The target is a DUF6922 domain-containing protein from an Armatimonadota bacterium, possibly just one domain of it.

Target sequence: MKLPKFLKPLFWEYEFSKLGWPKDRETVILKILEHGDRNAILWLRQTEGDEGLREWITVREGRGLSPRTLRFWEVLLDLPHRKVTAWVKREQAGPWEQRLNPR

Its site is mostly helical, with hydrophobic residues such as F72, V75, L76 and L77 among charged ones such as R38, R45, D50, E51, R68 and, in a loop, D78. The binder is a 118-residue nanobody, numbered sequentially rather than by an antibody scheme.

Starting sequence: QVQLVESGGGLVQPGGSLRLSCAASGFPFEEFRINWYRQVPGQGLEWVTSIRSVINILYADSVKGRFTVSRDNPKSTVSLQMNSLKPEDTGVYYCMAQQQGPPNPFHWGQGTQVTVSS

Computed backbone of the complex, before any changes:
């Protein structure tokens, strides 16, 4: 299934006509979660469902998402505050701090 | 008909203040948590504050001490007082009404522009 045309600007680095759902689900979800506007977010919630988005973010432990975006989705999806705070702190720590305190 | 309408945006100099309003109709407003989000042009959305009651208010670290949210359930309105505004606060501000838990119904306004610039 092809993506709606209104999403095209979000995927400027891809050949948009070759992107599909659910074929490119991982790429599409990540882009919309981090960079989506109001309309992209509404489409994603309707297409994947809130439960599916909670699972997608949780299984990945919030990786690939900035602290700003993690807090946004915490509030919108009612993600557990303690888990999101841990993910945010991990992303704010520099690479050398993560190497000194693994896991 | 469900409506959420933001108002009160505008152009203001750094250090200034604005008061945003969110007017709701068409749903049981008092049963919903109200969130404010903002979008900086060219970036994704950022959570600003949430209010459920006078004792259940949360603020993003970037706005604590400068922004104050309040709600008036009989009037079905939420206000966001923004003080000590910075250029970083520039963006489109949205209010959103949301119930927690499945099916997690929500209503999302169209936004009001805030510009903080010399």
């Amino acid at each position: 299934m092809k993506l709606p045309k209104f999403l095209k600007p979000l995927f400027w680095e891809y050949e948009f006509s070759k992107l599909g759902w659910p074929k490119d689900r991982e790429t599409v979800i990540l882009k919309i979660l981090e960079h989506g506007d109001r309309n992209a977010i509404l489409w994603l919630r309707q297409t994947e469902g809130d439960e599916g988005l909670r699972e997608w973010i949780t299984v990945r432990e919030g990786r690939g998402l900035s602290p700003r975006t993690l807090r946004f989705w915490e509030v919108l999806l009612d993600l557990p505050h303690r888990k999101v705070t841990a993910w945010v702190k991990r992303e704010q720590a520099g690479p050398w701090e993560q190497r000194l305190n693994p896991r | 008909q469900v409506q959420l309408v933001e108002s009160g945006g505008g152009l203001v100099q750094p250090g200034g203040s604005l008061r945003l309003s969110c007017a709701a109709s068409g749903f049981p407003f008092e049963e919903f948590r109200i969130n404010w989000y903002r979008q900086v042009p060219g970036q994704g959305l950022e959570w600003v504050t949430s209010i459920r009651s006078v004792i259940n208010i949360l603020y993003a670290d970037s706005v604590k001490g400068r922004f104050t949210v309040s709600r008036d359930n009989p009037k079905s309105t939420v206000s966001l007082q923004m003080n000590s505004l910075k250029p970083e606060d520039t963006g489109v501000y949205y209010c959103m009404a949301q119930q927690q838990g499945p099916p997690n119904p929500f209503h999302w306004g169209q936004g009001t522009q805030v510009t903080v610039s010399s």

Every structure and binding outcome here is predicted from models of the two proteins together, and none is measured.

How would Q98K, in the binder's CDR3, change the interaction with the target?

It is predicted to weaken it. Q98 hydrogen-bonds to the backbone of target L76, whereas lysine rests against L76 and forms a salt bridge with target D78. Meanwhile R33, in the binder's CDR1, loses its own bridge to D78 and its hydrogen bond to the target's V75 backbone, suggesting that the two positive side chains compete. The starting design stays.

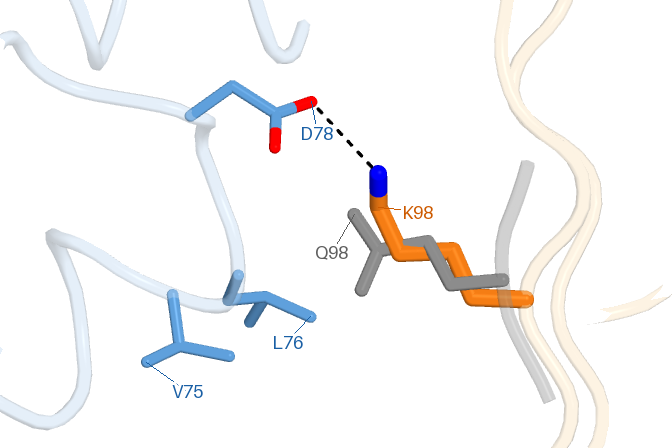
Q98K beside target V75, L76 and D78, with the old side chain gray, the new one orange and target residues blue. In every panel, a dashed line is a polar contact in that particular model; the text goes by what most predictions agree on, which may be fewer bonds.

Which direction does binding move with P102Y?

Nowhere; predicted binding stays about flat. Neither residue at this CDR3 position keeps a steady hold on the target. Binder L45 gains contact with target I41, while binder F106 loses target L42. The substitution is set aside.

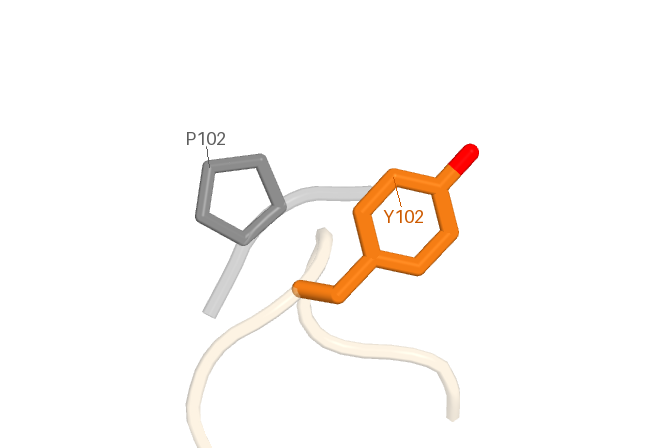
P102Y, with no target residue near enough to draw.

Would a variant with P102Y, N104I and F106M bind less well than the starting design?

No, it is predicted to bind better. Y102 now lies against target E51. Where N104 only grazes target R45 and D50, I104 hydrogen-bonds to both through its backbone and packs against target D50 and L77. M106 keeps phenylalanine's contact with R45 and trades target L42 for L76. CDR3 seems to seat more snugly, though no single substitution can take the credit. All three carry forward as the best design so far.

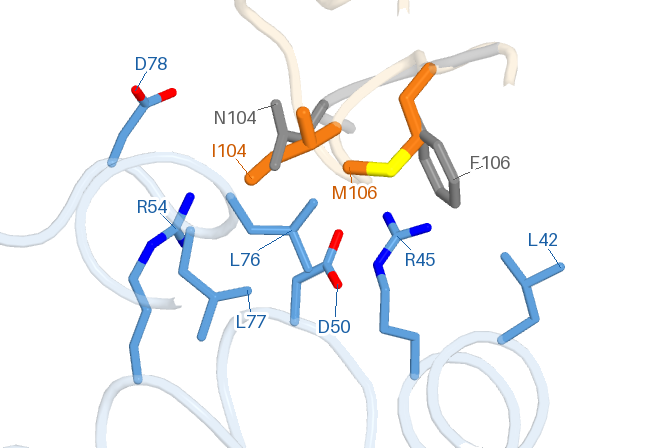
N104I and F106M among target residues including R45, D50, L76 and L77.

What do R33Y, Y102S and P103E together do to binding?

They impair it in the prediction. Tyrosine loses R33's bonds to target V75 and D78, the short serine loses target E51, and E103 puts a negative charge near that same glutamate. Each could contribute, and none is kept.

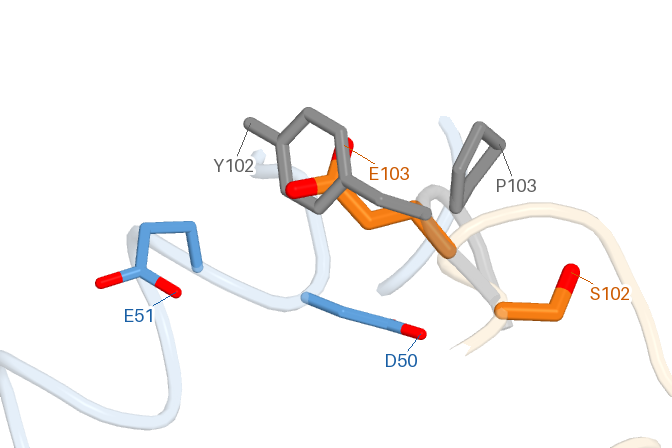
P103E and Y102S near target D50 and E51.

Is R33Y with N35K, both in CDR1, favorable or unfavorable?

Strongly unfavorable, as modeled against the best design so far. The variant has no reliable placement on the target, so its contacts are unknown. Tyrosine lacks the charge that pairs R33 with target D78, while lysine replaces an asparagine that only brushes target V75.

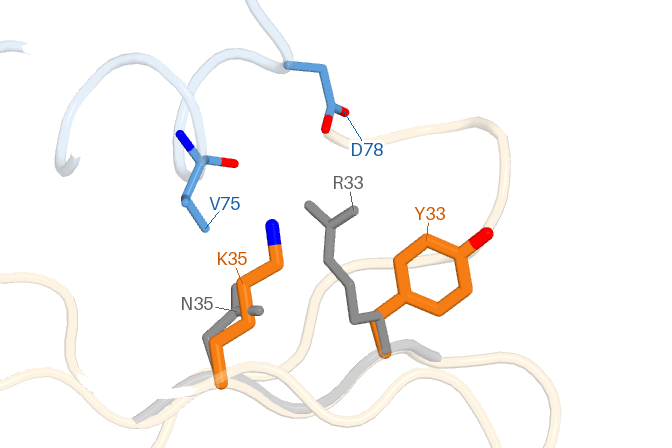
N35K and R33Y laid onto the earlier design's pose, with target V75 and D78.

What does R33Y with N35T do to the interaction?

It is expected to loosen it greatly, and again the binding pose is uncertain. A small, neutral threonine fares as poorly as lysine, which casts suspicion on the shared R33Y, although losing N35 may matter too.

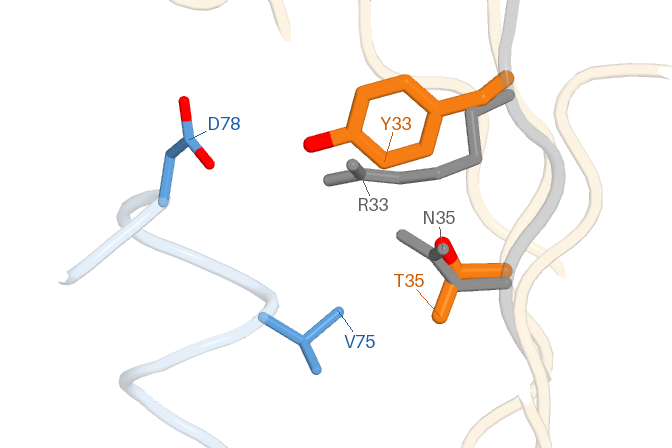
R33Y and N35T with target V75 and D78.

How would I104P change the interaction?

It would weaken it sharply, by prediction, leaving no dependable pose. I104 uses its backbone to bond with target R45 and D50. Proline has no amide hydrogen and restricts backbone shape, so it plausibly disrupts this part of CDR3.

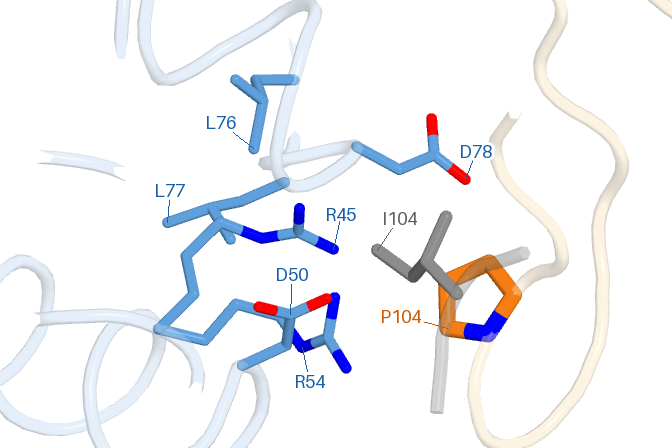
I104P with target residues including R45, D50 and L77.

Which way does binding move with R33G?

Steeply downward in the model, with no trustworthy placement of the binder. This step isolates position 33. Glycine removes the side chain that reaches target D78 and V75, and may also make CDR1 more flexible.

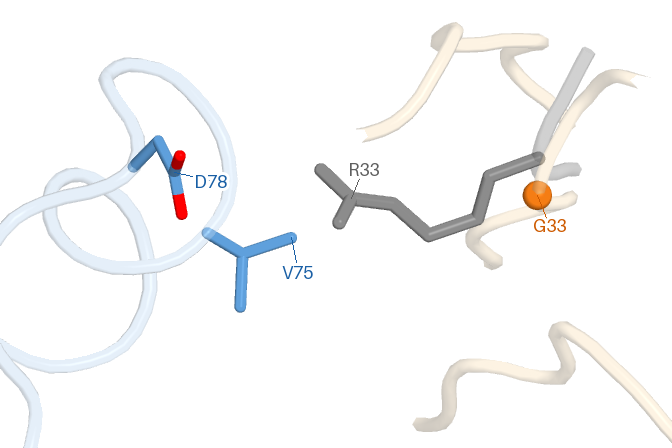
R33G beside target V75 and D78.

Would a variant with I57T, Q98K and M106L bind less well than the best design so far?

Yes, it is predicted to bind far less well. Position 57, in CDR2, has no lasting target contact either way. K98 gains a salt bridge to target D78 but keeps only the second of glutamine's backbone partners, target V75 and L76. L106 touches target R45 and L76, as methionine does. Elsewhere, binder R33 and G44 lose hydrogen bonds to target V75 and R68, and binder Y37 loses L76. The new bridge apparently cannot repay these losses.

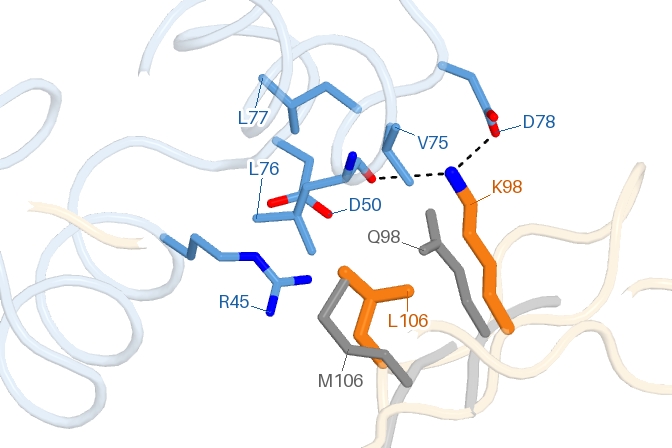
Q98K and M106L with target residues including R45, V75, L76 and D78.

What effect do R33N, Y102F and I104S have on binding?

They severely impair predicted binding, and the complex is too uncertain to show new contacts. Asparagine cannot form a salt bridge with target D78, phenylalanine drops the hydroxyl from the ring beside target E51, and serine offers target L77 little hydrophobic surface. Their shares cannot be separated.

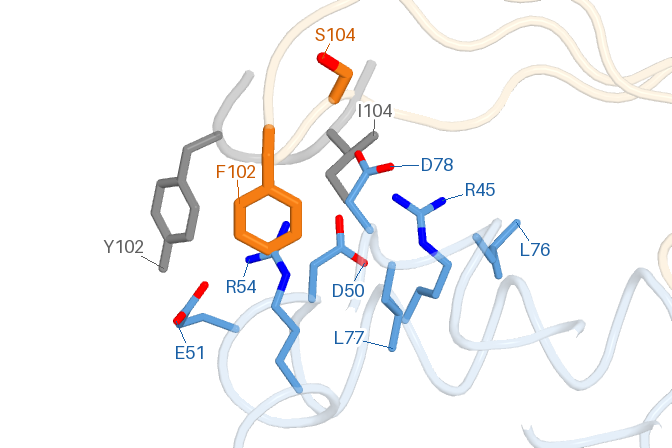
I104S and Y102F laid onto the earlier design's pose, near target R45, D50, E51 and L77.

Is R33G with M106V favorable or unfavorable?

Very unfavorable in the prediction, with no convincing pose. Valine may be too short to reach target R45 and L76 as methionine does, but R33G alone already causes a large drop, so valine's effect is unknown.

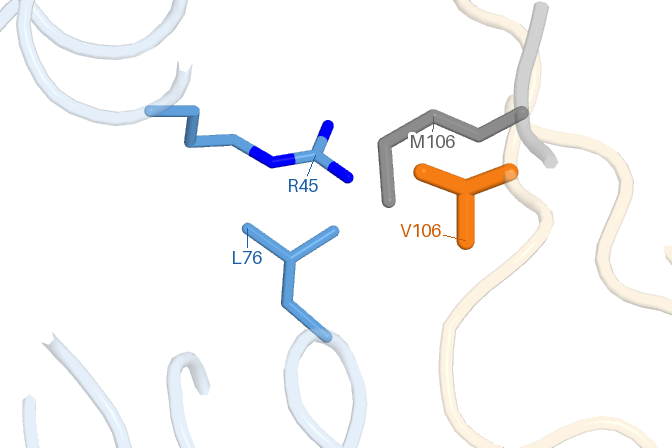
M106V beside target R45 and L76.

What do R33Y, Y102W and I104T do to the interaction?

They loosen the modeled interaction greatly, and the binder cannot be placed with confidence. The charge facing target D78 disappears again, now with a bulkier ring replacing the one at target E51 and a smaller, more polar residue replacing the one at target L77.

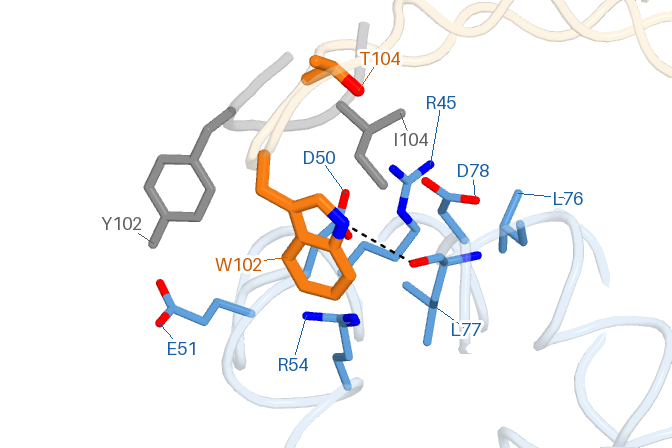
I104T and Y102W with target residues including D50, E51 and L77.

How would L58E with M106L change the interaction?

The pair is predicted to weaken it. Position 58, in CDR2, makes no stable contact before or after, and L106 retains target R45 and L76. The differences lie in the binder's framework: W108 gains contacts with target R38 and L42, but Y37 loses target L76, and G44 and L45 lose backbone hydrogen bonds to target R68. The binder may sit a little differently. Neither substitution is kept.

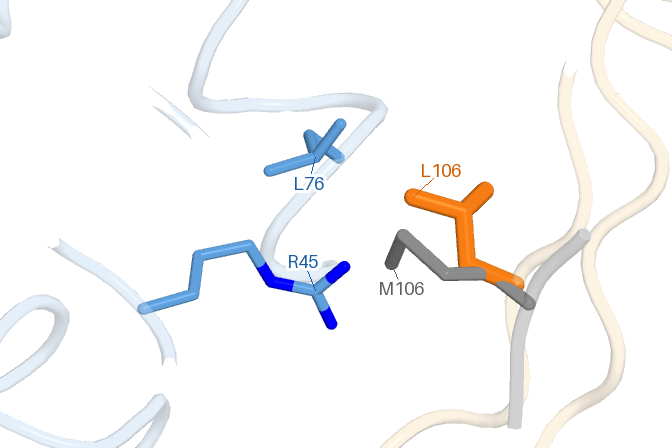
M106L beside target R45 and L76.

Which direction does binding move with Q99K?

Upward, by prediction. Neither glutamine nor lysine at this CDR3 position steadily touches the target, so their contacts do not explain the gain. Q99K joins the best design so far.

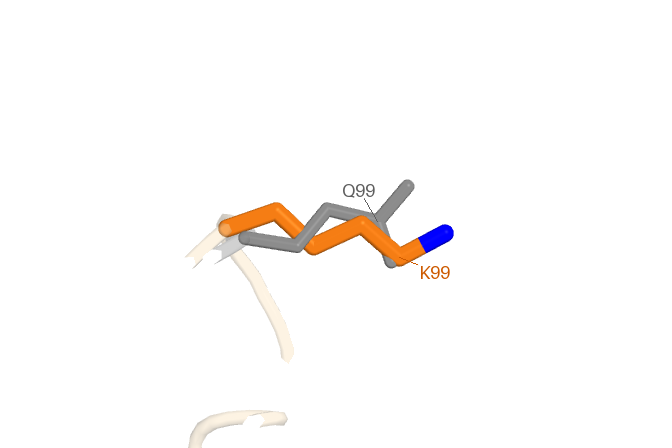
Q99K, with no target residue close enough to show.

Would adding Q98K and G101K make that design bind less well?

No, it is expected to bind about as well. K98 exchanges glutamine's hydrogen bonds to target V75, L76 and D78 for a salt bridge with D78, while K101 finds no regular partner. Binder R33 loses both its bonds and binder I104 loses its bond to target D50. New packing of binder Q100 and Y102 against target D78 and R54 may compensate. The pair is not carried forward.

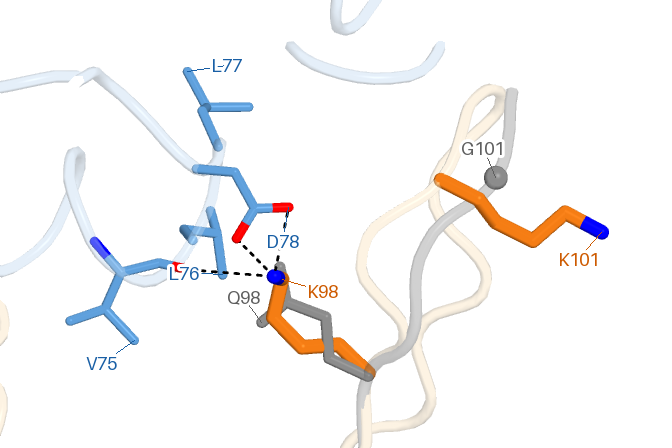
Q98K and G101K with target V75, L76, L77 and D78.

What do I55D and M96V do to binding?

They greatly enhance it in the prediction, and both are kept. Position 55, in CDR2, has no steady target contact with either residue. In CDR3, M96 only skims target L76, and valine makes no lasting contact. Binder R33 even loses its hydrogen bond to target V75, though its salt bridge remains. The contacts do not explain the gain, and neither substitution is tested alone.

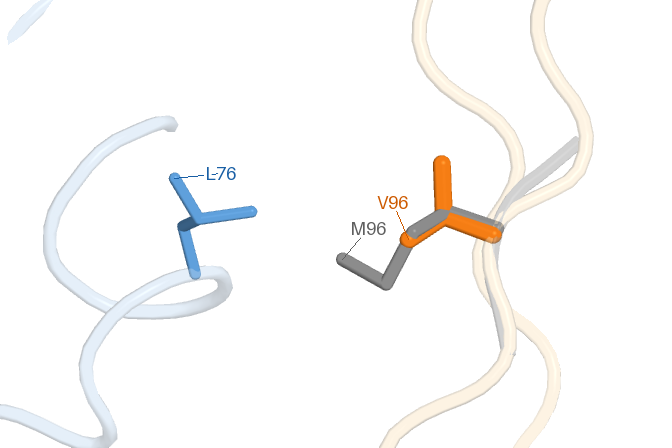
M96V beside target L76.

The best design overall carries I55D, M96V, Q99K, P102Y, N104I and F106M. It is predicted to bind far better than the start, with a confidently modeled interface.

Final sequence: QVQLVESGGGLVQPGGSLRLSCAASGFPFEEFRINWYRQVPGQGLEWVTSIRSVDNILYADSVKGRFTVSRDNPKSTVSLQMNSLKPEDTGVYYCVAQKQGYPIPMHWGQGTQVTVSS

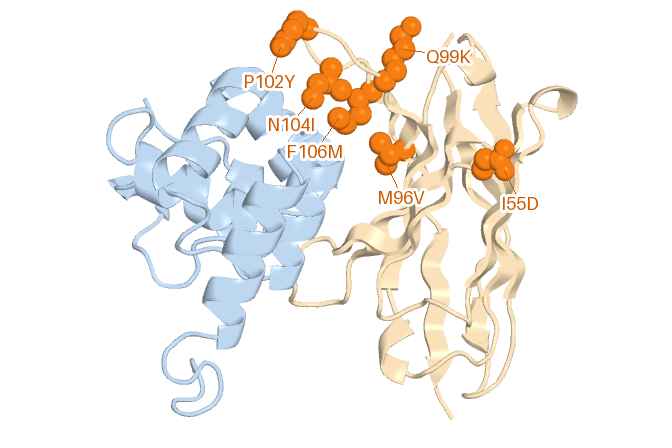
The final complex, with the target pale blue, the binder pale orange and side chains that differ from the start as orange spheres.

What does this target want from a binder?

The predictions favor a hydrophobic framework face, with binder Y37, L45, W47 and W108 covering target I41, F72, V75 and L76, and binder Y94 and G109 meeting target R38. They favor arginine at binder position 33 to pair with target D78, and glutamine at 98 to bond with the target's backbone. Further along CDR3, they favor the combination of an aromatic Y102 against target E51, a hydrophobic I104 whose backbone bonds to target R45 and D50, and a flexible M106 against R45 and L76. Binder K99 and the D55 and V96 pair also help, for unclear reasons.

They disfavor replacing binder R33 or putting proline at 104. Lysine at 98 brings no predicted gain in any variant tried, despite its salt bridge. An acid at 103, small polar residues at 104, and leucine or valine at 106 appear only in losing combinations, so the case against them is less certain.